Designing a minibinder against a bacterial glutamine amidotransferase domain-containing protein

The target is a glutamine amidotransferase domain-containing protein from bacteria.

Target sequence: MIVIIDNYDSFTYNLYQYIGHFYEDLIVLKNDDIKIDNLEFNKVKAFIFSPGPGHPNKSGKMPSLIKKYSSKIPMLGICLGHQALVEYYGGSIISASEICHGKVHEIEHYSNSFIFSGVKKHFKATRYHSLIACKKTFPDCLEITASTKINNEIMAIKHKHQMICGLQFHPESIETEHGLTMIKNFINEVI

Starting binder sequence: DEEEKEYLKAFFIVNAFSKGYTYEEAVKYIKENHSEGDAKLILEVLENNSLEEIIERFEKLDEKFKDELKKKAYERQKKWIKKAKKVA

Predicted complex (target, then binder):
Amino acid sequence: MIVIIDNYDSFTYNLYQYIGHFYEDLIVLKNDDIKIDNLEFNKVKAFIFSPGPGHPNKSGKMPSLIKKYSSKIPMLGICLGHQALVEYYGGSIISASEICHGKVHEIEHYSNSFIFSGVKKHFKATRYHSLIACKKTFPDCLEITASTKINNEIMAIKHKHQMICGLQFHPESIETEHGLTMIKNFINEVI
Amino acid sequence: DEEEKEYLKAFFIVNAFSKGYTYEEAVKYIKENHSEGDAKLILEVLENNSLEEIIERFEKLDEKFKDELKKKAYERQKKWIKKAKKVA
């Protein structure tokens, strides 16, 4: 099964409906749900960490799930979830140069991640965040896989050895070019 | 990409009506659960097409995209088996 960890995001229902349409063995749990402790982890194909408000270090059980299973179970982090992955691996989460509330910006990917297979080198993506990963403290075990074209803010990451992907932008938005392709690329890799 | 956007717009319309909403309720639901930009794109499709036409187009695209996922999973399984044969 694939488990979506909902960080109390206004749009997690869209993410669930979207992924659930392609893959029926899918559940959603709030980041503080006691049922997380009762998961049959040997049957979990992946965790998907939703967007959400606030700082990633205040996101219920998500940080402990990442600590316990990031070396064992594939993970995709979106927005807040991406920030939580970066923070776990030793990166800092800092204020972005601009607060983004539904802004569409051009992103460049570096063709170094399976998640961008079939995705144009330059694409537009929807951003909903005030925090980003700091380049100065970016962990050696992670790679930057995409950045904003204008000011090189980190927009995607992967782990060098583990099946861990993070997207700062919203692939579930219609205004994100190739968003469906990116989600399908992750699902195909983990199922 | 244009097919992916078409698919997403149709998906979210079908999803709204699958909840038993009236037209007005579905419009309100879409506005509340999407960004202003995404909601505008979705509602343009709903305004310019019958629900029956939207469902038909959705079903065609949905079958295509689900089949693509199955093919990629099959190719990965073939690669995994091939790697094991090289060790044996």
């Amino acid at each position: 099964m694939i488990v979506i960890i909902d960080n109390y995001d206004s749009f997690t229902y869209n993410l669930y409906q979207y992924i659930g349409h392609f893959y029926e063995d899918l559940i959603v749990l709030k980041n503080d749900d006691i049922k997380i402790d009762n998961l049959e982890f040997n049957k979990v194909k992946a965790f998907i960490f939703s967007p959400g408000p606030g700082h990633p270090n205040k996101s219920g059980k998500m940080p402990s799930l990442i600590k316990k299973y990031s070396s064992k179970i594939p993970m995709l982090g979106i927005c807040l979830g991406h920030q939580a992955l970066v923070e776990y691996y030793g990166g800092s989460i800092i204020s972005a140069s601009e607060i983004c509330h539904g802004k569409v910006h051009e992103i460049e990917h570096y063709s170094n991640s399976f998640i961008f297979s079939g995705v144009k080198k330059h694409f537009k993506a929807t951003r909903y965040h005030s925090l980003i990963a700091c380049k100065k403290t970016f962990p050696d075990c992670l790679e930057i896989t995409a950045s904003t074209k204008i000011n090189n803010e980190i927009m995607a990451i992967k782990h060098k050895h583990q099946m861990i992907c993070g997207l700062q932008f919203h692939p579930e938005s219609i205004e994100t070019e190739h968003g469906l392709t990116m989600i399908k690329n992750f699902i195909n890799e983990v199922i | 990409d244009e097919e992916e956007k078409e698919y997403l717009k149709a998906f979210f319309i079908v999803n709204a009506f699958s909840k038993g909403y009236t037209y007005e309720e579905a419009v309100k639901y879409i506005k509340e659960n999407h960004s202003e930009g995404d909601a505008k794109l979705i509602l343009e499709v709903l305004e310019n097409n019958s629900l029956e036409e939207i469902i038909e187009r959705f079903e065609k695209l949905d079958e295509k995209f689900k089949d693509e996922l199955k093919k990629k999973a099959y190719e990965r399984q073939k690669k995994w088996i091939k790697k094991a044969k090289k060790v044996a």

All structures here are computed, and every effect on binding is a judgment from a structure prediction model's assessment of the interface, with nothing measured.

Trial 1. The binder swaps p.Tyr7Gln, p.Asp38Tyr and p.Asp62Asn give a poorer predicted binder than the starting design, which serves as the first baseline. Originally, binder Tyr7 rests on target Phe22 and Leu180, binder Asp62 hydrogen-bonds to target His21, and binder Asp38 bonds to target Ser173 and the backbone of Ile174 and Glu175. The variant cannot be placed reliably, but a bulky tyrosine seems unlikely to reproduce that compact aspartate network.

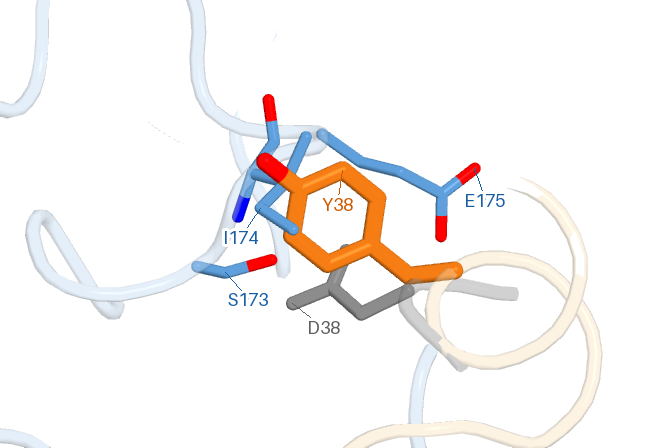
The p.Asp38Tyr swap overlaid on the earlier pose, with the old side chain gray, the new one orange, and target Ser173, Ile174 and Glu175 blue. Throughout, dashed lines are the polar contacts of just the one model drawn; the text counts only contacts that most of the models share.

Trial 2. With p.Lys5Trp, p.Leu69Gln and p.Arg76Thr, the design underperforms in silico. Binder Lys5 only grazes the target in the baseline, whereas binder Leu69 lies against target Phe22 and binder Arg76 forms a salt bridge with target Glu189. No dependable pose emerges. Giving up a nonpolar contact and a charge pair could explain this, as could the added tryptophan.

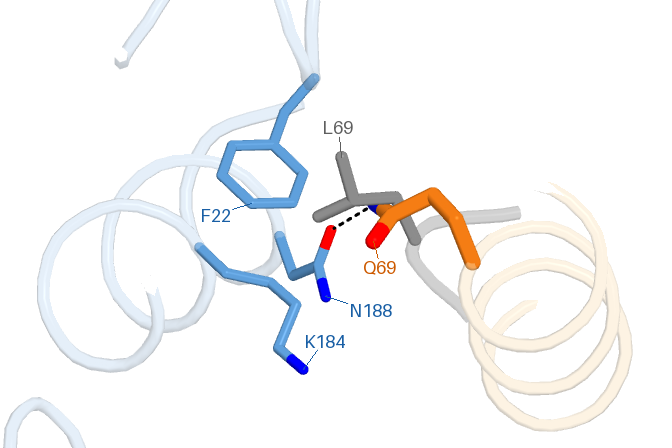
The p.Leu69Gln swap with target Phe22, Lys184 and Asn188.

Trial 3. Combining p.Asn15Leu, p.Leu41Val and p.Phe65Gln yields a poorer predicted binder, with uncertain placement. Binder Asn15 sits just within reach of target Gln17, binder Leu41 covers target Ile174 and Glu175, and binder Phe65 meets target Phe22 and Leu180. Shortening one hydrophobic side chain and making another polar may thin the packing at both patches.

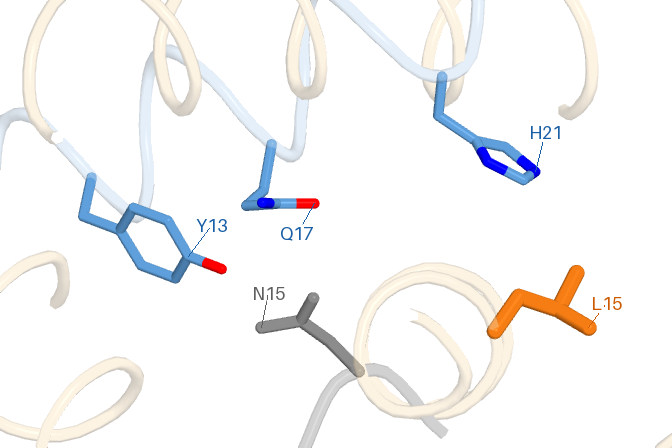
The p.Asn15Leu swap on the earlier pose, beside target Tyr13, Gln17 and His21.

Trial 4. The pair p.Leu8Asp and p.Lys19Ile underperforms in silico. In the baseline, binder Leu8 nestles against target Tyr18 and Ile174, and binder Lys19 hydrogen-bonds to target Tyr13. The variant has no trustworthy pose, but aspartate would put a charge in a largely nonpolar spot, and an isoleucine side chain cannot hydrogen-bond.

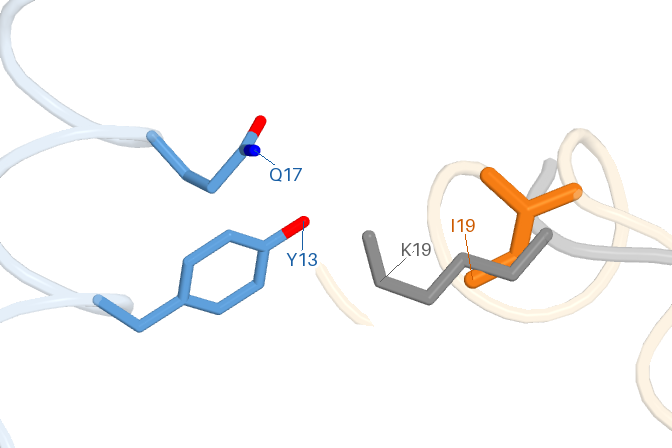
The p.Lys19Ile swap on the earlier pose, near target Tyr13 and Gln17.

Trial 5. Introducing p.Asn33Tyr, p.Asp38Tyr and p.Leu69Tyr makes a poorer predicted binder that the model cannot dock convincingly. The old contacts run from the backbone of binder Asn33 to target Asn14, from binder Asp38 to the target's Ser173 to Glu175 loop, and from binder Leu69 to target Phe22. Losing Asp38 is again a suspect, though it is not tested alone.

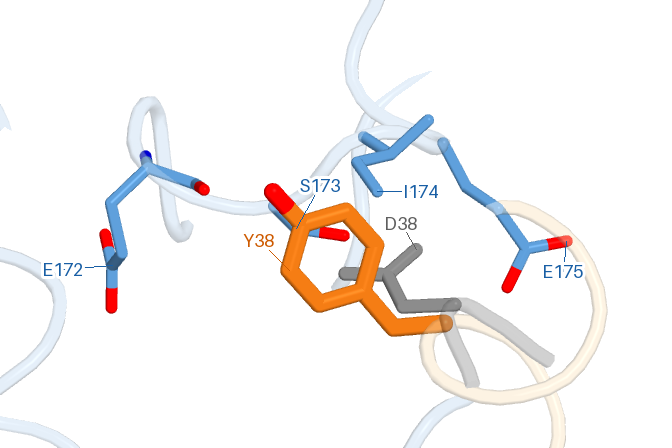
The p.Asp38Tyr swap on the earlier pose, with target Glu172, Ser173, Ile174 and Glu175.

Trial 6. A design carrying p.Phe12Asp and p.His34Gln underperforms in silico. Binder Phe12 normally presses against target Asn14 and Ile174, while binder His34 hydrogen-bonds to that same asparagine. The new contacts cannot be read reliably. Glutamine could in principle keep a hydrogen bond, so trading an aromatic ring for a small charged group looks the likelier cause.

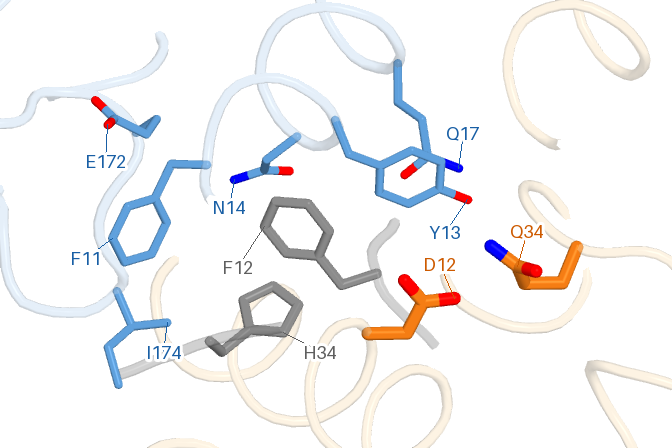
The p.Phe12Asp and p.His34Gln swaps among target Tyr13, Asn14, Gln17 and Ile174.

Trial 7. Together, p.Asn15Gln and p.Glu75Lys produce a far better predicted binder, and both enter the baseline. Binder Asn15 hardly reaches target Gln17, but glutamine, one methylene longer, hydrogen-bonds to target Tyr13 and Gln17. Binder position 75 has no steady target contact either way. Elsewhere, binder Glu4 gains bonds to the backbone of target Gly179 and Leu180, and binder Phe12 reaches target Gln17, while binder Leu41 leaves target Ile174 and binder Asp62 loses its bond to target His21. Glutamine's reach is a plausible explanation, although the swaps are not separated.

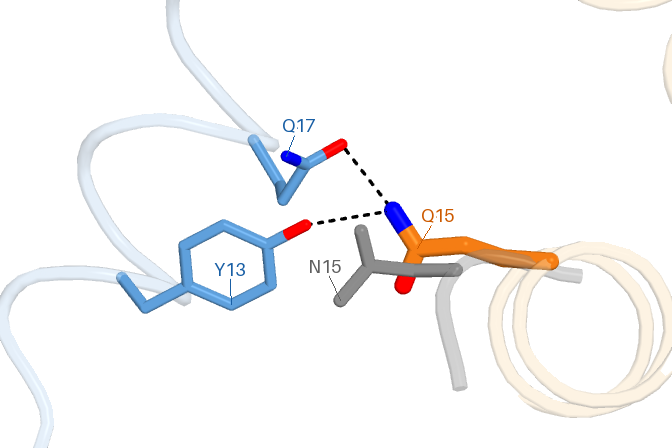
The p.Asn15Gln swap with target Tyr13 and Gln17.

Trial 8. Adding p.Glu4His and p.Lys5Leu makes the design underperform by a wide margin in silico. Binder Glu4 hydrogen-bonds to target Thr181 and the backbone of Gly179 and Leu180, at the start of a helix, where a carboxylate is well suited. In the variant the pose shifts: binder His4 bonds to target His21, and binder Leu5 lands on target Leu180, whereas the lysine only brushed target Ile174. Binder Tyr7 and Phe11 both lose contacts with target His21, suggesting that the new interactions come at the expense of established ones.

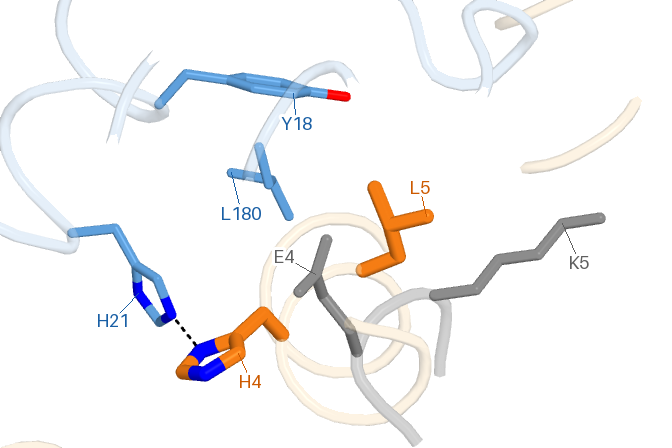
The p.Glu4His and p.Lys5Leu swaps, with the old binder laid onto the new pose, near target Tyr18, His21 and Leu180.

Trial 9. The swaps p.Tyr7Arg and p.His34Tyr leave a much poorer predicted binder with no settled pose. In the current baseline, binder Tyr7 hydrogen-bonds to target His21 and lies against it and Leu180, a dual role that suits a ring bearing a hydroxyl. Arginine may fill that role badly, and tyrosine may be too long to preserve the bond from binder His34 to target Asn14.

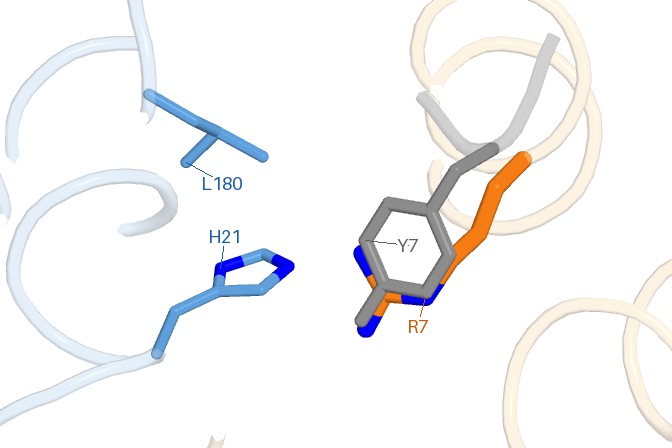
The p.Tyr7Arg swap beside target His21 and Leu180.

Trial 10. With p.Asn33Ser and p.Glu68Leu, predicted binding is essentially unchanged, and neither swap is kept. Binder position 33 loses its backbone hydrogen bond to target Asn14 and only skims target Ser10 and Asn14. Binder Leu68 replaces a salt bridge to target Lys184 with packing against that lysine, and binder Glu4 sheds some contacts. The salt bridge appears replaceable, perhaps because lysine also offers a nonpolar stem.

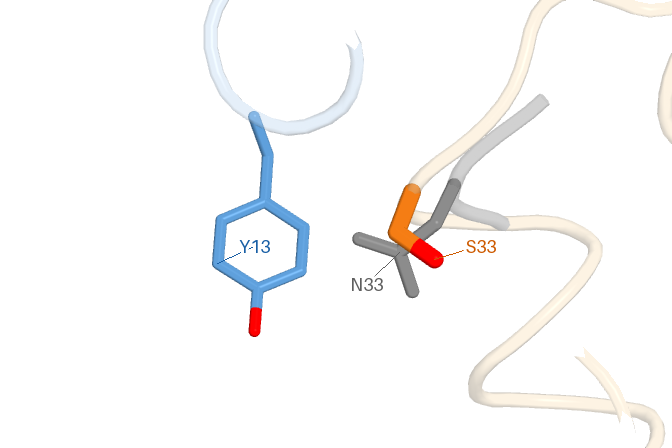
The p.Asn33Ser swap near target Tyr13.

Trial 11. The set p.Asp1Asn, p.Gly37Ile and p.Leu69Met outperforms the baseline in silico and is carried forward. Binder Gly37 scarcely meets target Glu175, while isoleucine extends onto target Gly102 and Tyr128. Binder residue 1, losing its acidic side chain, moves from target His178 to Glu177, and binder Met69 keeps leucine's contact with target His21. Binder Lys5 also gains a salt bridge to target Glu175, and binder Phe12 reaches target Tyr13, though binder Glu4 loses contacts. Extra nonpolar packing and less negative charge near an acidic loop could both contribute.

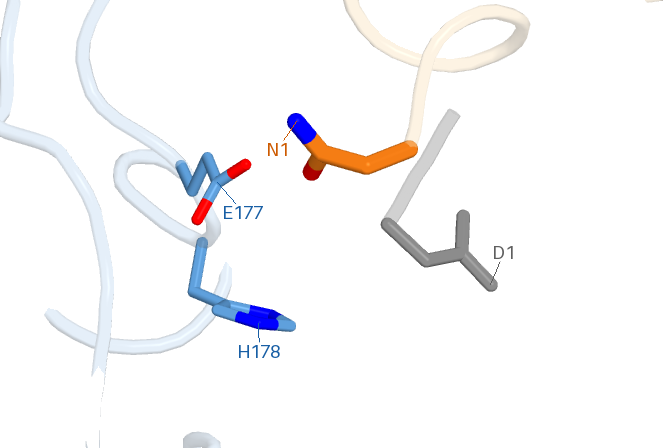
The p.Asp1Asn swap with target Glu177 and His178.

Trial 12. Applying p.Asp67Ser and p.Ala73Val results in a poorer predicted binder. Binder position 67 makes no lasting target contact in either form. Binder Val73 sits on target His21 as alanine did, but binder Met69 loses its own contact with that histidine, while binder Ser35 picks up target Tyr128. The branched valine may crowd the area around the histidine.

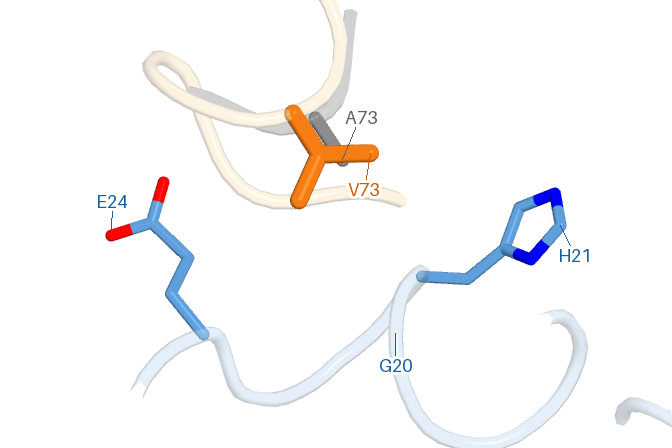
The p.Ala73Val swap beside target Gly20, His21 and Glu24.

Trial 13. The variant with p.Lys9Tyr, p.Ser35Asp and p.Lys72Arg underperforms badly in silico and cannot be positioned with confidence. In the baseline, binder Lys9 leans on target Ile174, binder Ser35 touches target Phe11, and binder Lys72 pairs with target Glu24. Arginine preserves the positive charge, so suspicion falls more on the new ring at position 9 or the new carboxylate beside an aromatic target residue.

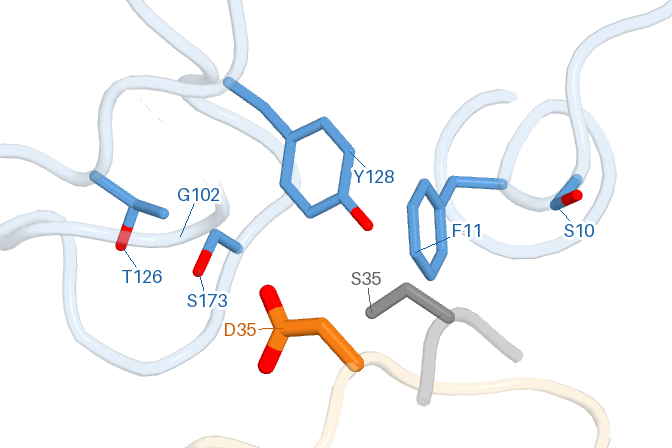
The p.Ser35Asp swap among target Ser10, Phe11, Tyr128 and Ser173.

Trial 14. Pairing p.Glu68Met with p.Ala73Asn gives a far poorer predicted binder. Binder Met68 gives up the salt bridge to target Lys184 and settles on target Phe22 and Leu180. Binder Asn73 bonds to the backbone of target Gly20 in place of alanine's packing on target His21, and binder Phe11 loses target Gln17. Since trial 10 tolerates losing the same salt bridge, position 73 is the stronger suspect, though methionine may have its own cost.

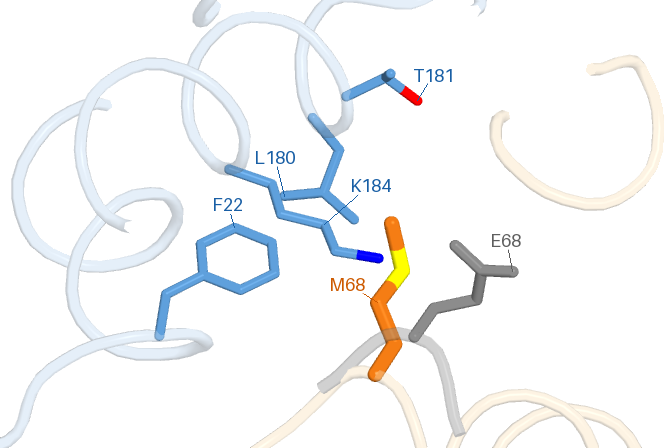
The p.Glu68Met swap with target Phe22, Leu180, Thr181 and Lys184.

Trial 15. With p.Phe12Pro, p.Met69Arg and p.Lys70Tyr, the design underperforms heavily in silico. Binder Phe12 spans target Tyr13, Asn14, Gln17 and Tyr18; proline holds none of these and tends to disrupt helices. Binder Arg69 leaves target His21 and brings its charge close to target Lys184. Binder Tyr70 keeps target Phe22 and adds Ile187, Ile191 and a hydrogen bond to Asn188, but loses the backbone bond to target His21. The added contacts apparently cannot offset the losses.

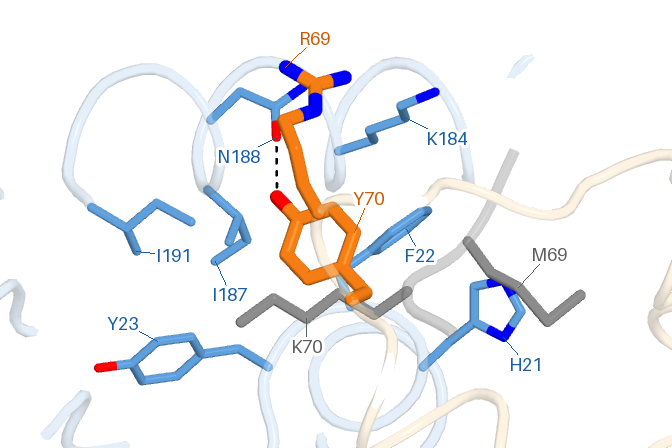
The p.Lys70Tyr and p.Met69Arg swaps with target His21, Phe22, Lys184, Ile187, Asn188 and Ile191.

Trial 16. The combination of p.Glu52Lys and p.Asp62Leu is a better predicted binder and becomes the baseline. Both positions lie in the binder's fourth helix, and neither holds a steady target contact before or after, so contacts do not explain the gain. One possibility is that a more positive binder suits the acidic residues around this site.

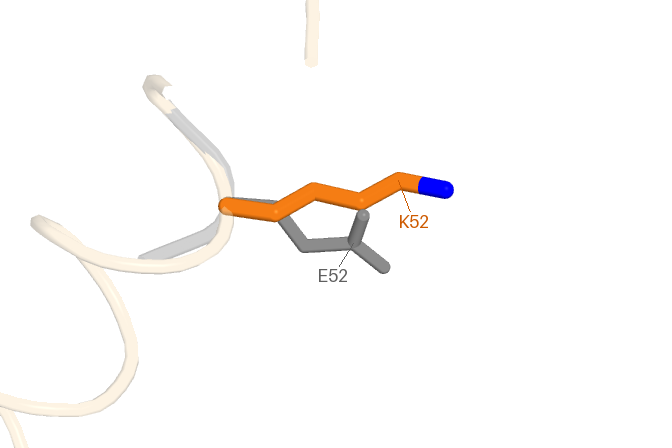
The p.Glu52Lys swap, with no target residue close enough to draw.

Trial 17. Making p.Asp38Tyr, p.Arg76His and p.Trp80His produces a much poorer predicted binder with no credible placement. Binder Asp38 here hydrogen-bonds to target Asn14, Ser173 and the backbone of Ile174. Binder Arg76 forms a salt bridge with target Glu24, which a mostly neutral histidine would struggle to keep, and binder Trp80 lightly touches target Gln17. Every variant with binder Tyr38 loses a reliable pose, which points to the aspartate's importance without isolating it.

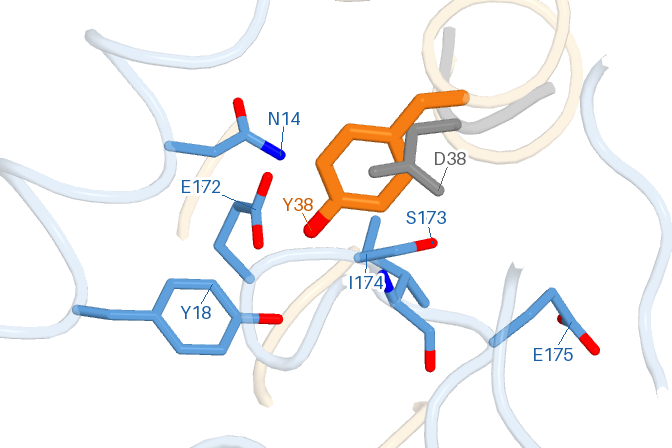
The p.Asp38Tyr swap on the earlier pose, among target Asn14, Tyr18, Ser173, Ile174 and Glu175.

Trial 18. The swaps p.Ile37Trp and p.Glu68Ile come out about level with the baseline in silico and are not adopted. Binder Ile37 fits against target Gly102 and Tyr128, whereas the larger tryptophan only grazes target Gly102 and Glu175. Binder Ile68 exchanges the salt bridge for glancing contacts with target Phe22, Leu180 and Lys184. Both positions seem tolerant, unless opposing effects cancel.

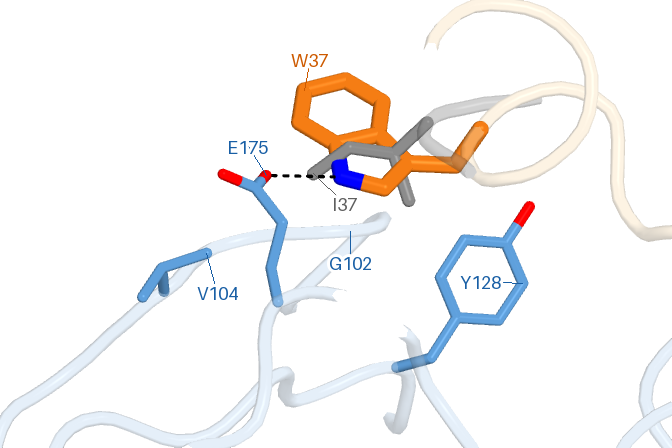
The p.Ile37Trp swap with target Gly102, Val104, Tyr128 and Glu175.

The best design overall is the one from trial 16, a far better predicted binder than the start, with a confidently modelled interface. It carries p.Asp1Asn, p.Asn15Gln, p.Gly37Ile, p.Glu52Lys, p.Asp62Leu, p.Leu69Met and p.Glu75Lys.

Final binder sequence: NEEEKEYLKAFFIVQAFSKGYTYEEAVKYIKENHSEIDAKLILEVLENNSLKEIIERFEKLLEKFKDEMKKKAYKRQKKWIKKAKKVA

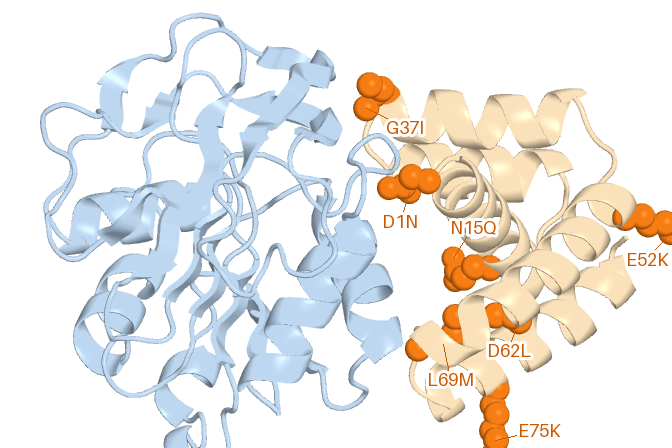
The whole final complex, with the target pale blue, the binder pale orange, and side chains that differ from the start as orange spheres.

The predictions favor a binder whose first helix presents an aromatic and aliphatic face. Binder Tyr7, Leu8, Phe11 and Phe12 together cover the target helix from Tyr13 to His21, along with target Ile174 and Leu180, and binder Leu41 and Ile42 add further packing on that isoleucine. Around this core, they favor polar side chains of the appropriate length: binder Gln15 for target Tyr13, binder His34 for target Asn14, and binder Asp38 for target Asn14, Ser173 and the Ile174 backbone. At the edges, the preferred design has a small binder Ala73 and a nonpolar Met69 against target His21, with binder Lys5 and Arg76 supplying positive charge for target Glu175 and Glu24, respectively.

Binder positions 37 and 68 appear to allow some variety. The changes to avoid, as far as these grouped swaps can show, are charge at binder positions 7, 8 or 12, proline at 12, a bulky ring at 38, and larger side chains at 73.